# Designing a minibinder against a seed-plant CS domain-containing protein

Target: MAEKLAPEKRHSFLHNGQKVFEWDQTLDEVNMYINLPPNVHSKQFYCKIQSKHLELGIKGNPPYLNHDLTCPVKTDSSFWTLEDDIMHITLQKRDKGQTWASPIVGQGQLDPYATDLEQKRLMLQRFQEEIAINIEIVKNRVTLTHIPNVGHVTLL

Starting minibinder, 65 residues: QKKKRKFYVFPNEDDDEESSDAGKMIVLAKGIRRLEERRERGESSDEDEEIMESLRRYLRRLLAQ

Structure prediction before any mutation:
């Protein structure tokens, strides 16, 4: 069975017993999921992603979140969507391969055991992706110039 | 009640002036991919198809520059 068949569980941040957001991550991205109030028109929501800061909420109201991100993100390729009753924020990691212990400083923090598991999961994903890239290079003779900061293959 | 809000994709509109075409293309491609995944799950609506077409049109425009 392929090890990726089961969906990864989202991590939750709760405040006073209420879910504030869920989040997960890949090698390249951090995703945040926020439940939307049902009586608000989609145009009333806003989300501003800066390199180390996230602000979002409903226009004309105090922000729902207005906090520093754990690590820098690429602002020009980060984005957000409204999907059913969920605001989904997709943060592109500036340092790809860095494991985040939380999306926001001090909020959603994984405990040390969960952080270790997350790191191991992402390391396995990294190996799998590097193996797949190397297989494609052998099959298709793709040059390594498409990998921006390497003149070498990192796995082999 | 169905919890079916229309799908929207919002590029980051930070007030910085950097905004690269490469970044916009990545956002559009990922948005299109998410809409395709919704369709594969049988969850798409007529509005989703209109949005997907709009994103594809914009992506084609950026690629033609």
């Amino acid at each position: 069975m392929a090890e990726k068949l089961a969906p990864e569980k989202r991590h939750s941040f709760l405040h006073n017993g209420q879910k504030v957001f869920e989040w997960d991550q890949t090698l390249d991205e951090v995703n945040m999921y926020i439940n939307l109030p049902p009586n608000v028109h989609s145009k009333q929501f806003y989300c501003k992603i800066q390199s180390k800061h996230l602000e979002l909420g409903i226009k004309g109201n105090p922000p729902y979140l207005n906090h520093d991100l754990t690590c820098p993100v690429k602002t020009d390729s980060s984005f957000w969507t409204l999907e059913d009753d969920i605001m989904h924020i997709t943060l592109q990691k500036r340092d790809k391969g860095q494991t985040w212990a939380s999306p926001i400083v001090g909020q959603g923090q994984l405990d040390p055991y969960a952080t270790d598991l997350e790191q191991k999961r992402l390391m396995l994903q990294r190996f799998q992706e590097e193996i797949a890239i190397n297989i494609e290079i052998v099959k298709n003779r793709v040059t390594l110039t498409h990998i921006p900061n390497v003149g070498h293959v990192t796995l082999l | 009640q169905k919890k079916k809000r229309k799908f929207y994709v919002f590029p980051n509109e930070d007030d910085d002036e950097e905004s690269s075409d490469a970044g916009k293309m990545i956002v559009l491609a990922k948005g299109i991919r998410r809409l395709e995944e919704r369709r594969e799950r049988g969850e798409s609506s007529d509005e989703d198809e209109e949005i997907m077409e709009s994103l594809r049109r914009y992506l084609r425009r950026l690629l033609a520059q």

The site lies mostly on the target's strands and loops. In the starting design, the binder's short strand pairs with the target's W80 and L82, the loop after it passes the target's K48 and D76, and the first helix lies over the target's S77 and F79. All structures and binding outcomes here are computational estimates, and none has been measured.

## The loop and its neighbours

Binder D15 forms a salt bridge with the target's K48. Can D15G be regarded as beneficial for engaging the target?

Prediction: Yes, and this mutant becomes the best design so far. G15 only grazes target I49 and T75, but binder D14 now rests against target K48 and binder D16 hydrogen-bonds to target S51. Glycine's flexibility may let the loop settle more comfortably.

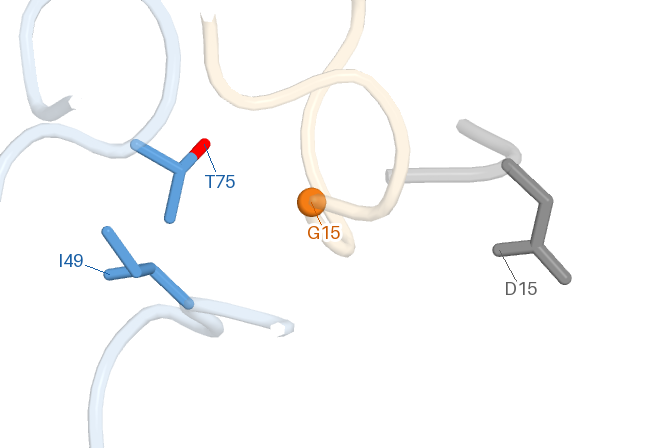
D15G near target I49 and T75, with the old binder overlaid on the new pose (old side chain gray, new orange, target residues blue). Dashes in these pictures mark polar contacts in a single prediction; the text counts only contacts that most of the models share.

Binder G15 brushes target I49 and T75, while binder G23 brushes target D76 and S77. How do G15H and G23E together affect the favourability of binding?

Prediction: It falls steeply. H15 packs against target T75 and D76, E23 brings its negative charge close to that same aspartate, and binder D16 loses target Q50 and S51. Crowding and repulsion are plausible causes, though neither substitution is isolated.

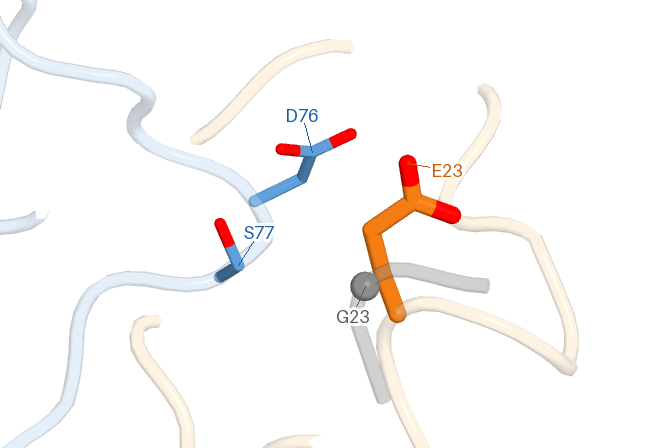
G23E beside target D76 and S77.

Binder F10 pairs its backbone with target W80 and packs against W80 and L82; binder G23 sits by target D76 and S77. What consequence do F10S and G23Q have?

Prediction: Binding becomes much weaker. No reliable pose emerges, so contacts cannot explain it. Both mutants that enlarge G23 fare badly, hinting at limited room, but each carries a second substitution.

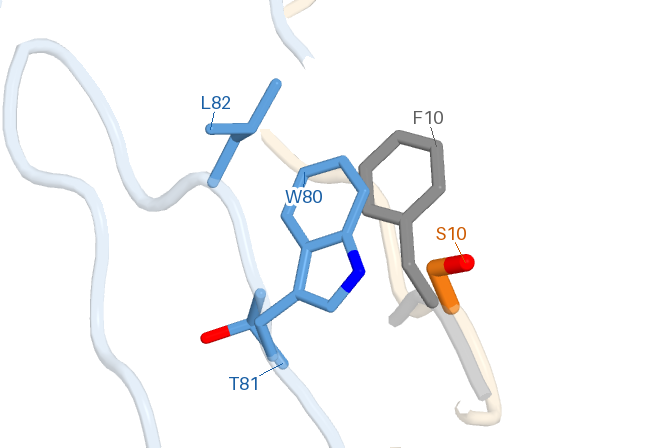
F10S with target W80, T81 and L82.

Binder R34 lies on target F79 and H88 and hydrogen-bonds to H88 and T90, while binder F10 covers target W80 and L82. Do F10M and R34N rate as positive, negative or null for affinity?

Prediction: Strongly negative. M10 keeps both interactions with target W80 but loses L82, and N34 scarcely reaches the target. Losing arginine's long reach and hydrogen bonds is a likely cause, although the pair cannot prove it.

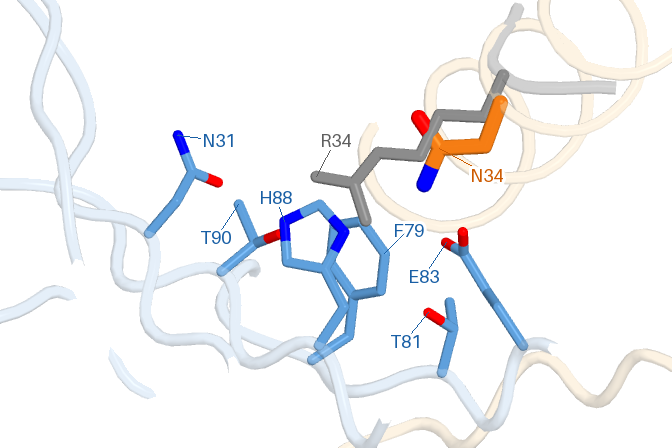
R34N with target N31, F79, T81, E83, H88 and T90.

Binder D14 rests against target K48. In short, what is the expected effect of D14N?

Prediction: Essentially none, so the best design so far stands. N14 packs against the same lysine, suggesting that this contact needs no negative charge.

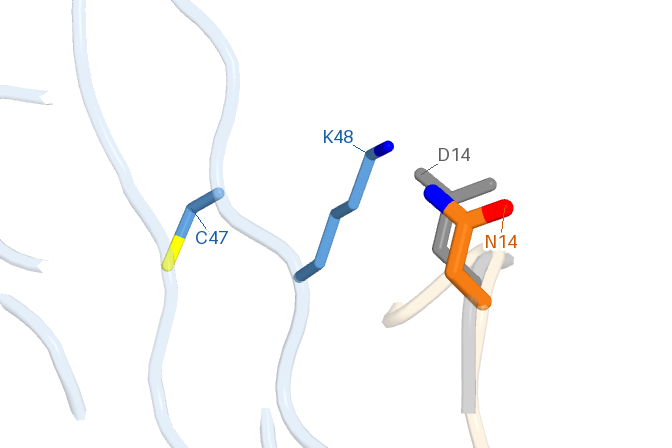
D14N beside target C47 and K48.

Binder E18 skims target D76, and binder S20 hydrogen-bonds to it. Do E18P and S20T give the target a stronger partner?

Prediction: Yes, and both are carried forward. P18 still skims D76 and T20 keeps the hydrogen bond, so the contacts do not explain the gain. Proline might stiffen the loop, or removing a negative charge near D76 might help.

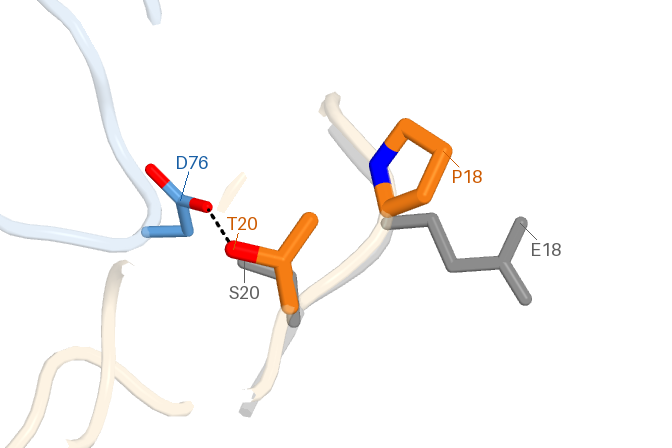
E18P and S20T beside target D76.

## The strand and the first helix

Binder F10 contacts target W80 and L82, and binder I26 packs against target S77. Are F10K and I26E beneficial?

Prediction: They are inconsequential and are not adopted. K10 retains the backbone bond and packing with W80, and E26 still meets S77. Neither position appears to demand a hydrophobic residue.

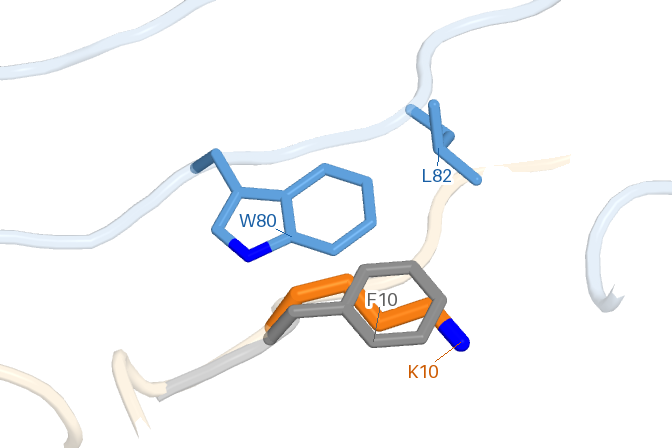
F10K with target W80 and L82.

With binder F10 still lying against target W80 and L82, how does F10N alone affect binding?

Prediction: It is about the same, and F10 stays. N10 gives up L82 but keeps its backbone bond and packing with W80. The aromatic ring looks dispensable, which shifts suspicion for the earlier losses toward G23Q and R34N.

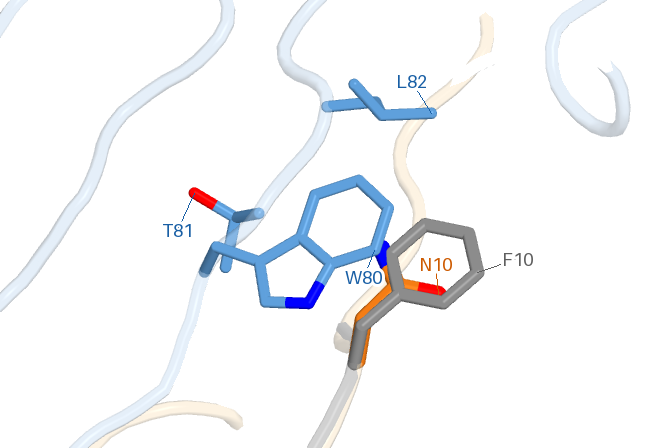
F10N with target W80, T81 and L82.

Binder Y8 packs against target S42 and L82 and pairs with the L82 backbone. Binder K30 forms a salt bridge with target E29 and lies on F79. What follows from Y8K and K30R?

Prediction: Binding becomes stronger, making this the best design so far. K8 keeps only the backbone bond. R30 preserves the lysine's contacts and adds target V150, which binder I26 and A29 now also touch. The broader helix contact may help, but neither substitution can be credited separately.

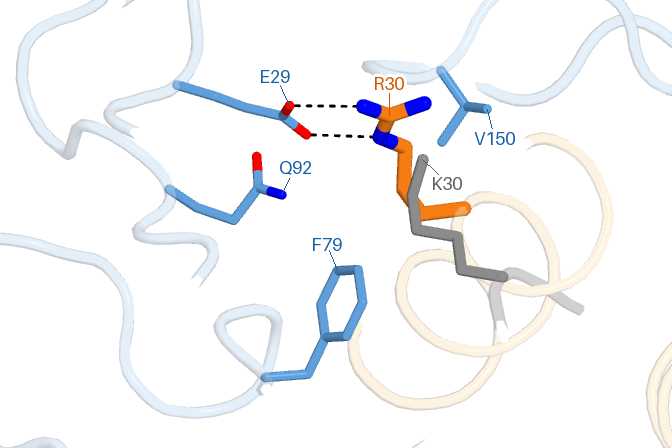
K30R with target E29, F79, Q92 and V150.

## The N-terminal loop and the second helix

Binder F7 packs against target T81 and E83. Binder R56 hydrogen-bonds to the backbone of target T154 and touches L155. How do F7M and R56M rate for affinity?

Prediction: Negative, most likely. M7 keeps only E83, and M56 has no lasting target contact. Binder R5 also loses its hold on target P37, V40 and F45. Either end of the interface could be responsible.

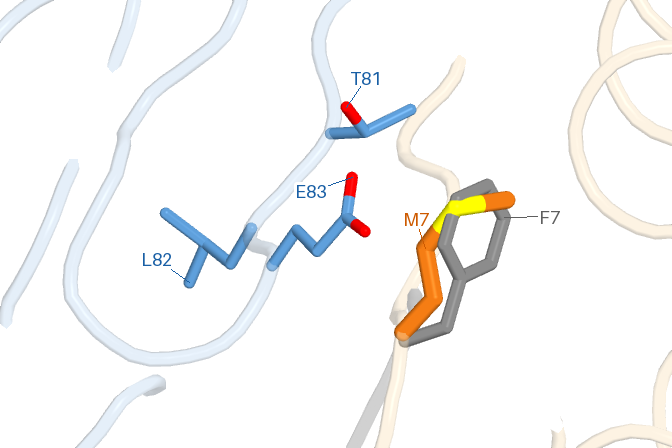
F7M with target T81, L82 and E83.

Binder R5 packs against target L36, F45 and D84, hydrogen-bonds to the backbones of P37, V40 and D84, and forms a salt bridge with D85. What effect is expected from R5K?

Prediction: Little or none, and R5 stays. K5 hardly touches D84, but binder K6 now bonds to that residue's backbone and binder K8 to target S42. These new bonds may offset the lost network.

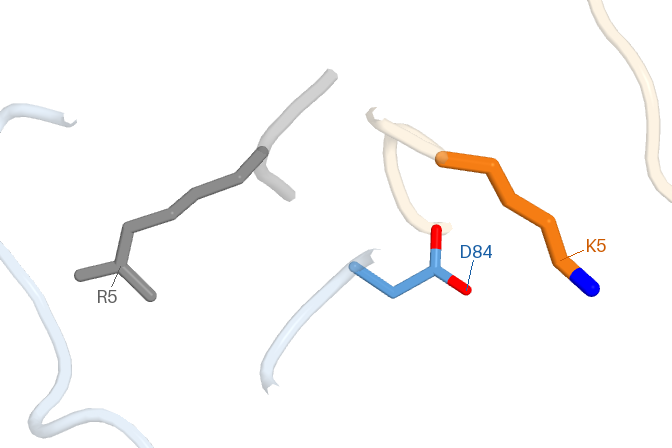
R5K near target D84, with the old binder overlaid on the new pose.

Binder F7 sits on target T81 and E83. Does F7M by itself give the target a stronger partner?

Prediction: No, a weaker one. M7 touches both residues, yet binder R5 again loses target P37, V40 and F45. The rigid ring may fit this surface and steady the loop better than flexible methionine. Since R5K is tolerated, the lost R5 contacts are probably not the whole explanation.

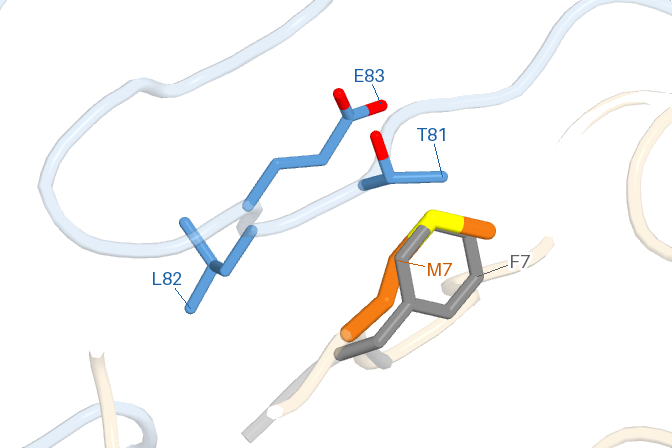
F7M alone, with target T81, L82 and E83.

Binder I51, in the second helix, makes no consistent target contact. Is I51L beneficial?

Prediction: It makes no real difference and is set aside. L51 also stays clear of the target, as might be expected of a conservative swap away from the interface.

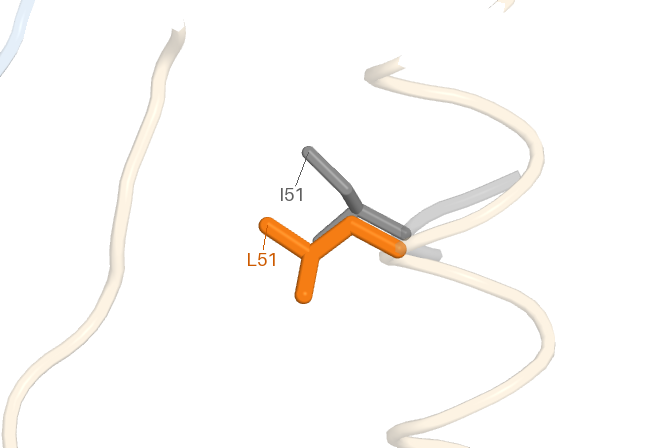
I51L, with no target residue near enough to be drawn.

Binder R56 reaches the backbone of target T154 and packs against L155. How does R56W affect the favourability of binding?

Prediction: It goes down. W56 finds no stable contact, and the binder's first helix loses target V150. Like methionine, tryptophan fails to replace arginine's contacts, suggesting that a long, flexible hydrogen-bond donor suits this spot.

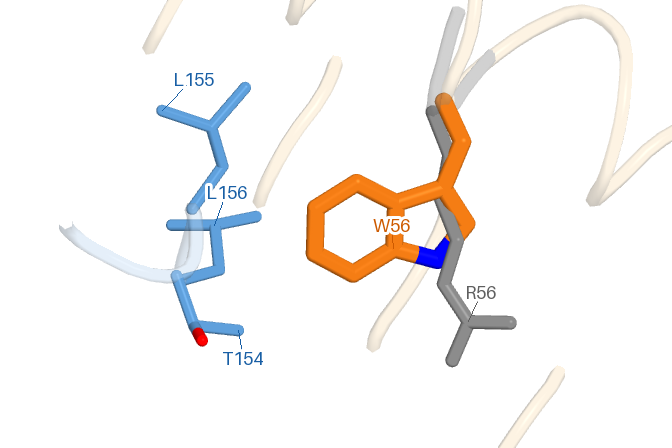
R56W with target T154, L155 and L156.

## Across the loops, strand and helix

Binder S19 lightly touches target D76. What consequence does S19A have?

Prediction: Binding is about unchanged, and S19 stays. A19 is just as peripheral, so the hydroxyl probably contributes little.

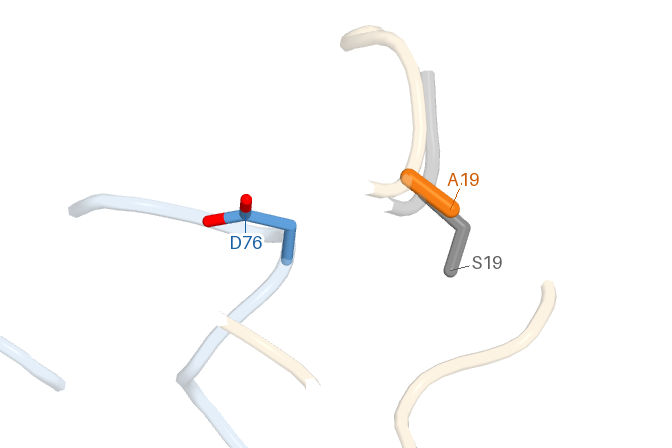
S19A beside target D76.

Binder R5 contacts the target around P37 and D84, while binder R30 meets target E29, F79 and V150. Are R5K and R30K positive, negative or null for affinity?

Prediction: Null, most likely, so both arginines remain. K5 packs against D84, and binder K6 again bonds to its backbone. K30 keeps F79 and the E29 salt bridge, while the helix loses V150. That contact therefore seems optional, at least in this combination.

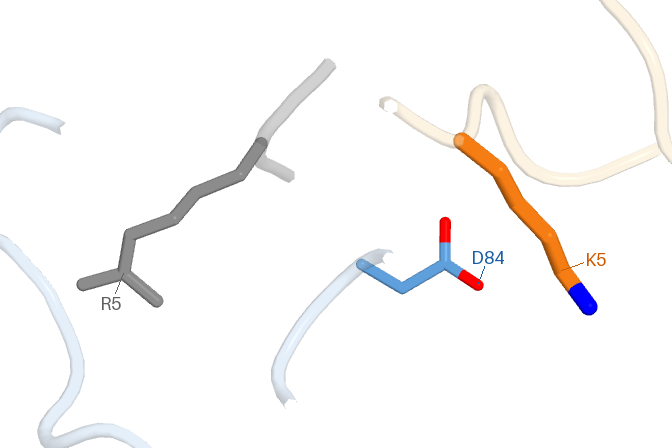
R5K near target D84, with the old binder overlaid on the new pose.

Binder V9 packs against target F79 and T81, and binder F10 against target W80 and L82. Briefly, what is expected of V9I with F10T?

Prediction: No clear effect, and neither is kept. I9 makes valine's contacts, while T10 loses L82 but keeps its packing and backbone bond with W80. Both are branched residues that generally suit strands, which may help preserve the pairing.

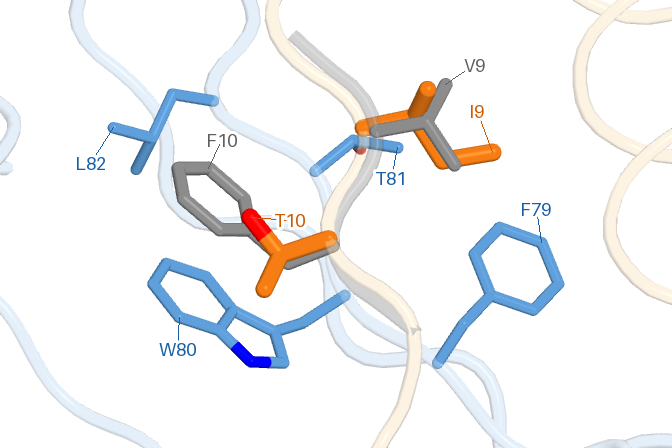
V9I and F10T with target F79, W80, T81 and L82.

Binder R30 forms a salt bridge with target E29 and packs against F79 and V150. Does R30A give the target a stronger partner?

Prediction: No, a far weaker one. A30 retains only F79, binder I26 and A29 lose target V150, and binder E36 loses its bond to target T154. Lysine appears adequate here even without V150, so the missing salt bridge is the likeliest cause.

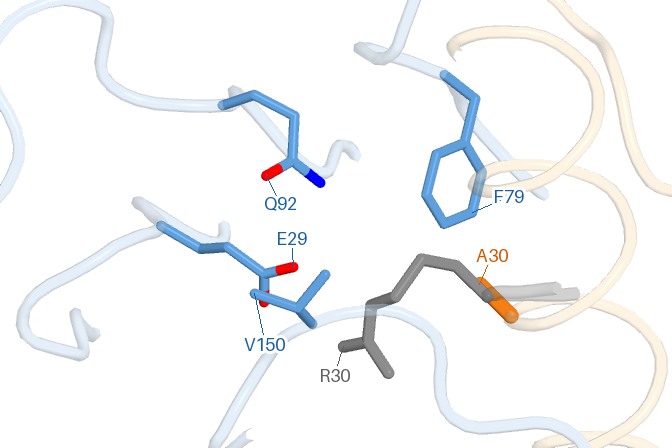
R30A with target E29, F79, Q92 and V150.

## What the target wants from a binder

The best design overall carries Y8K, D15G, E18P, S20T and K30R. Its modelled interface is confident, and it is predicted to bind far better than the starting design.

Final sequence: QKKKRKFKVFPNEDGDEPSTDAGKMIVLARGIRRLEERRERGESSDEDEEIMESLRRYLRRLLAQ

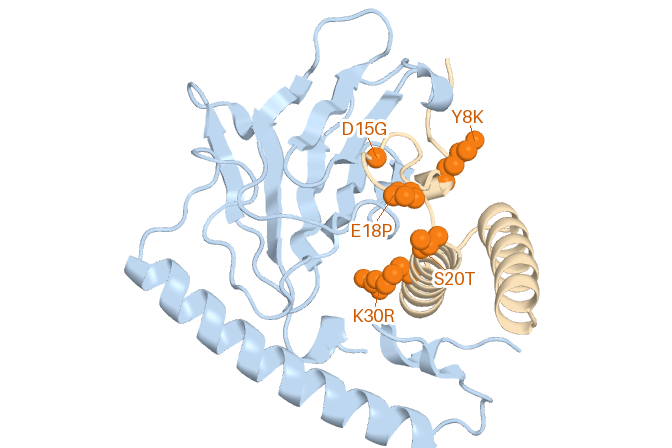
The final complex, target pale blue and binder pale orange, with side chains that differ from the start as orange spheres.

The predictions favor a long, positively charged side chain at binder position 30, facing target E29. They also favor phenylalanine at 7 against target T81 and E83, and arginine at 56 reaching target T154 and L155. Arginine at 34, over target F79, H88 and T90, looks valuable too, though that evidence comes from a double mutant.

Binder positions 8 and 10 pair with target L82 and W80 through the backbone, and position 10 accepts several side chains. In the following loop, the predictions favor glycine at 15, and proline at 18 together with threonine at 20. Conservative substitutions at 5, 14, 19 and 51 change little.

The substitutions predicted to be worth avoiding are alanine at 30, methionine at 7 and tryptophan at 56. Less certainly, the predictions also argue against shortening R34 or replacing G23 with a larger residue, especially an acidic one beside target D76.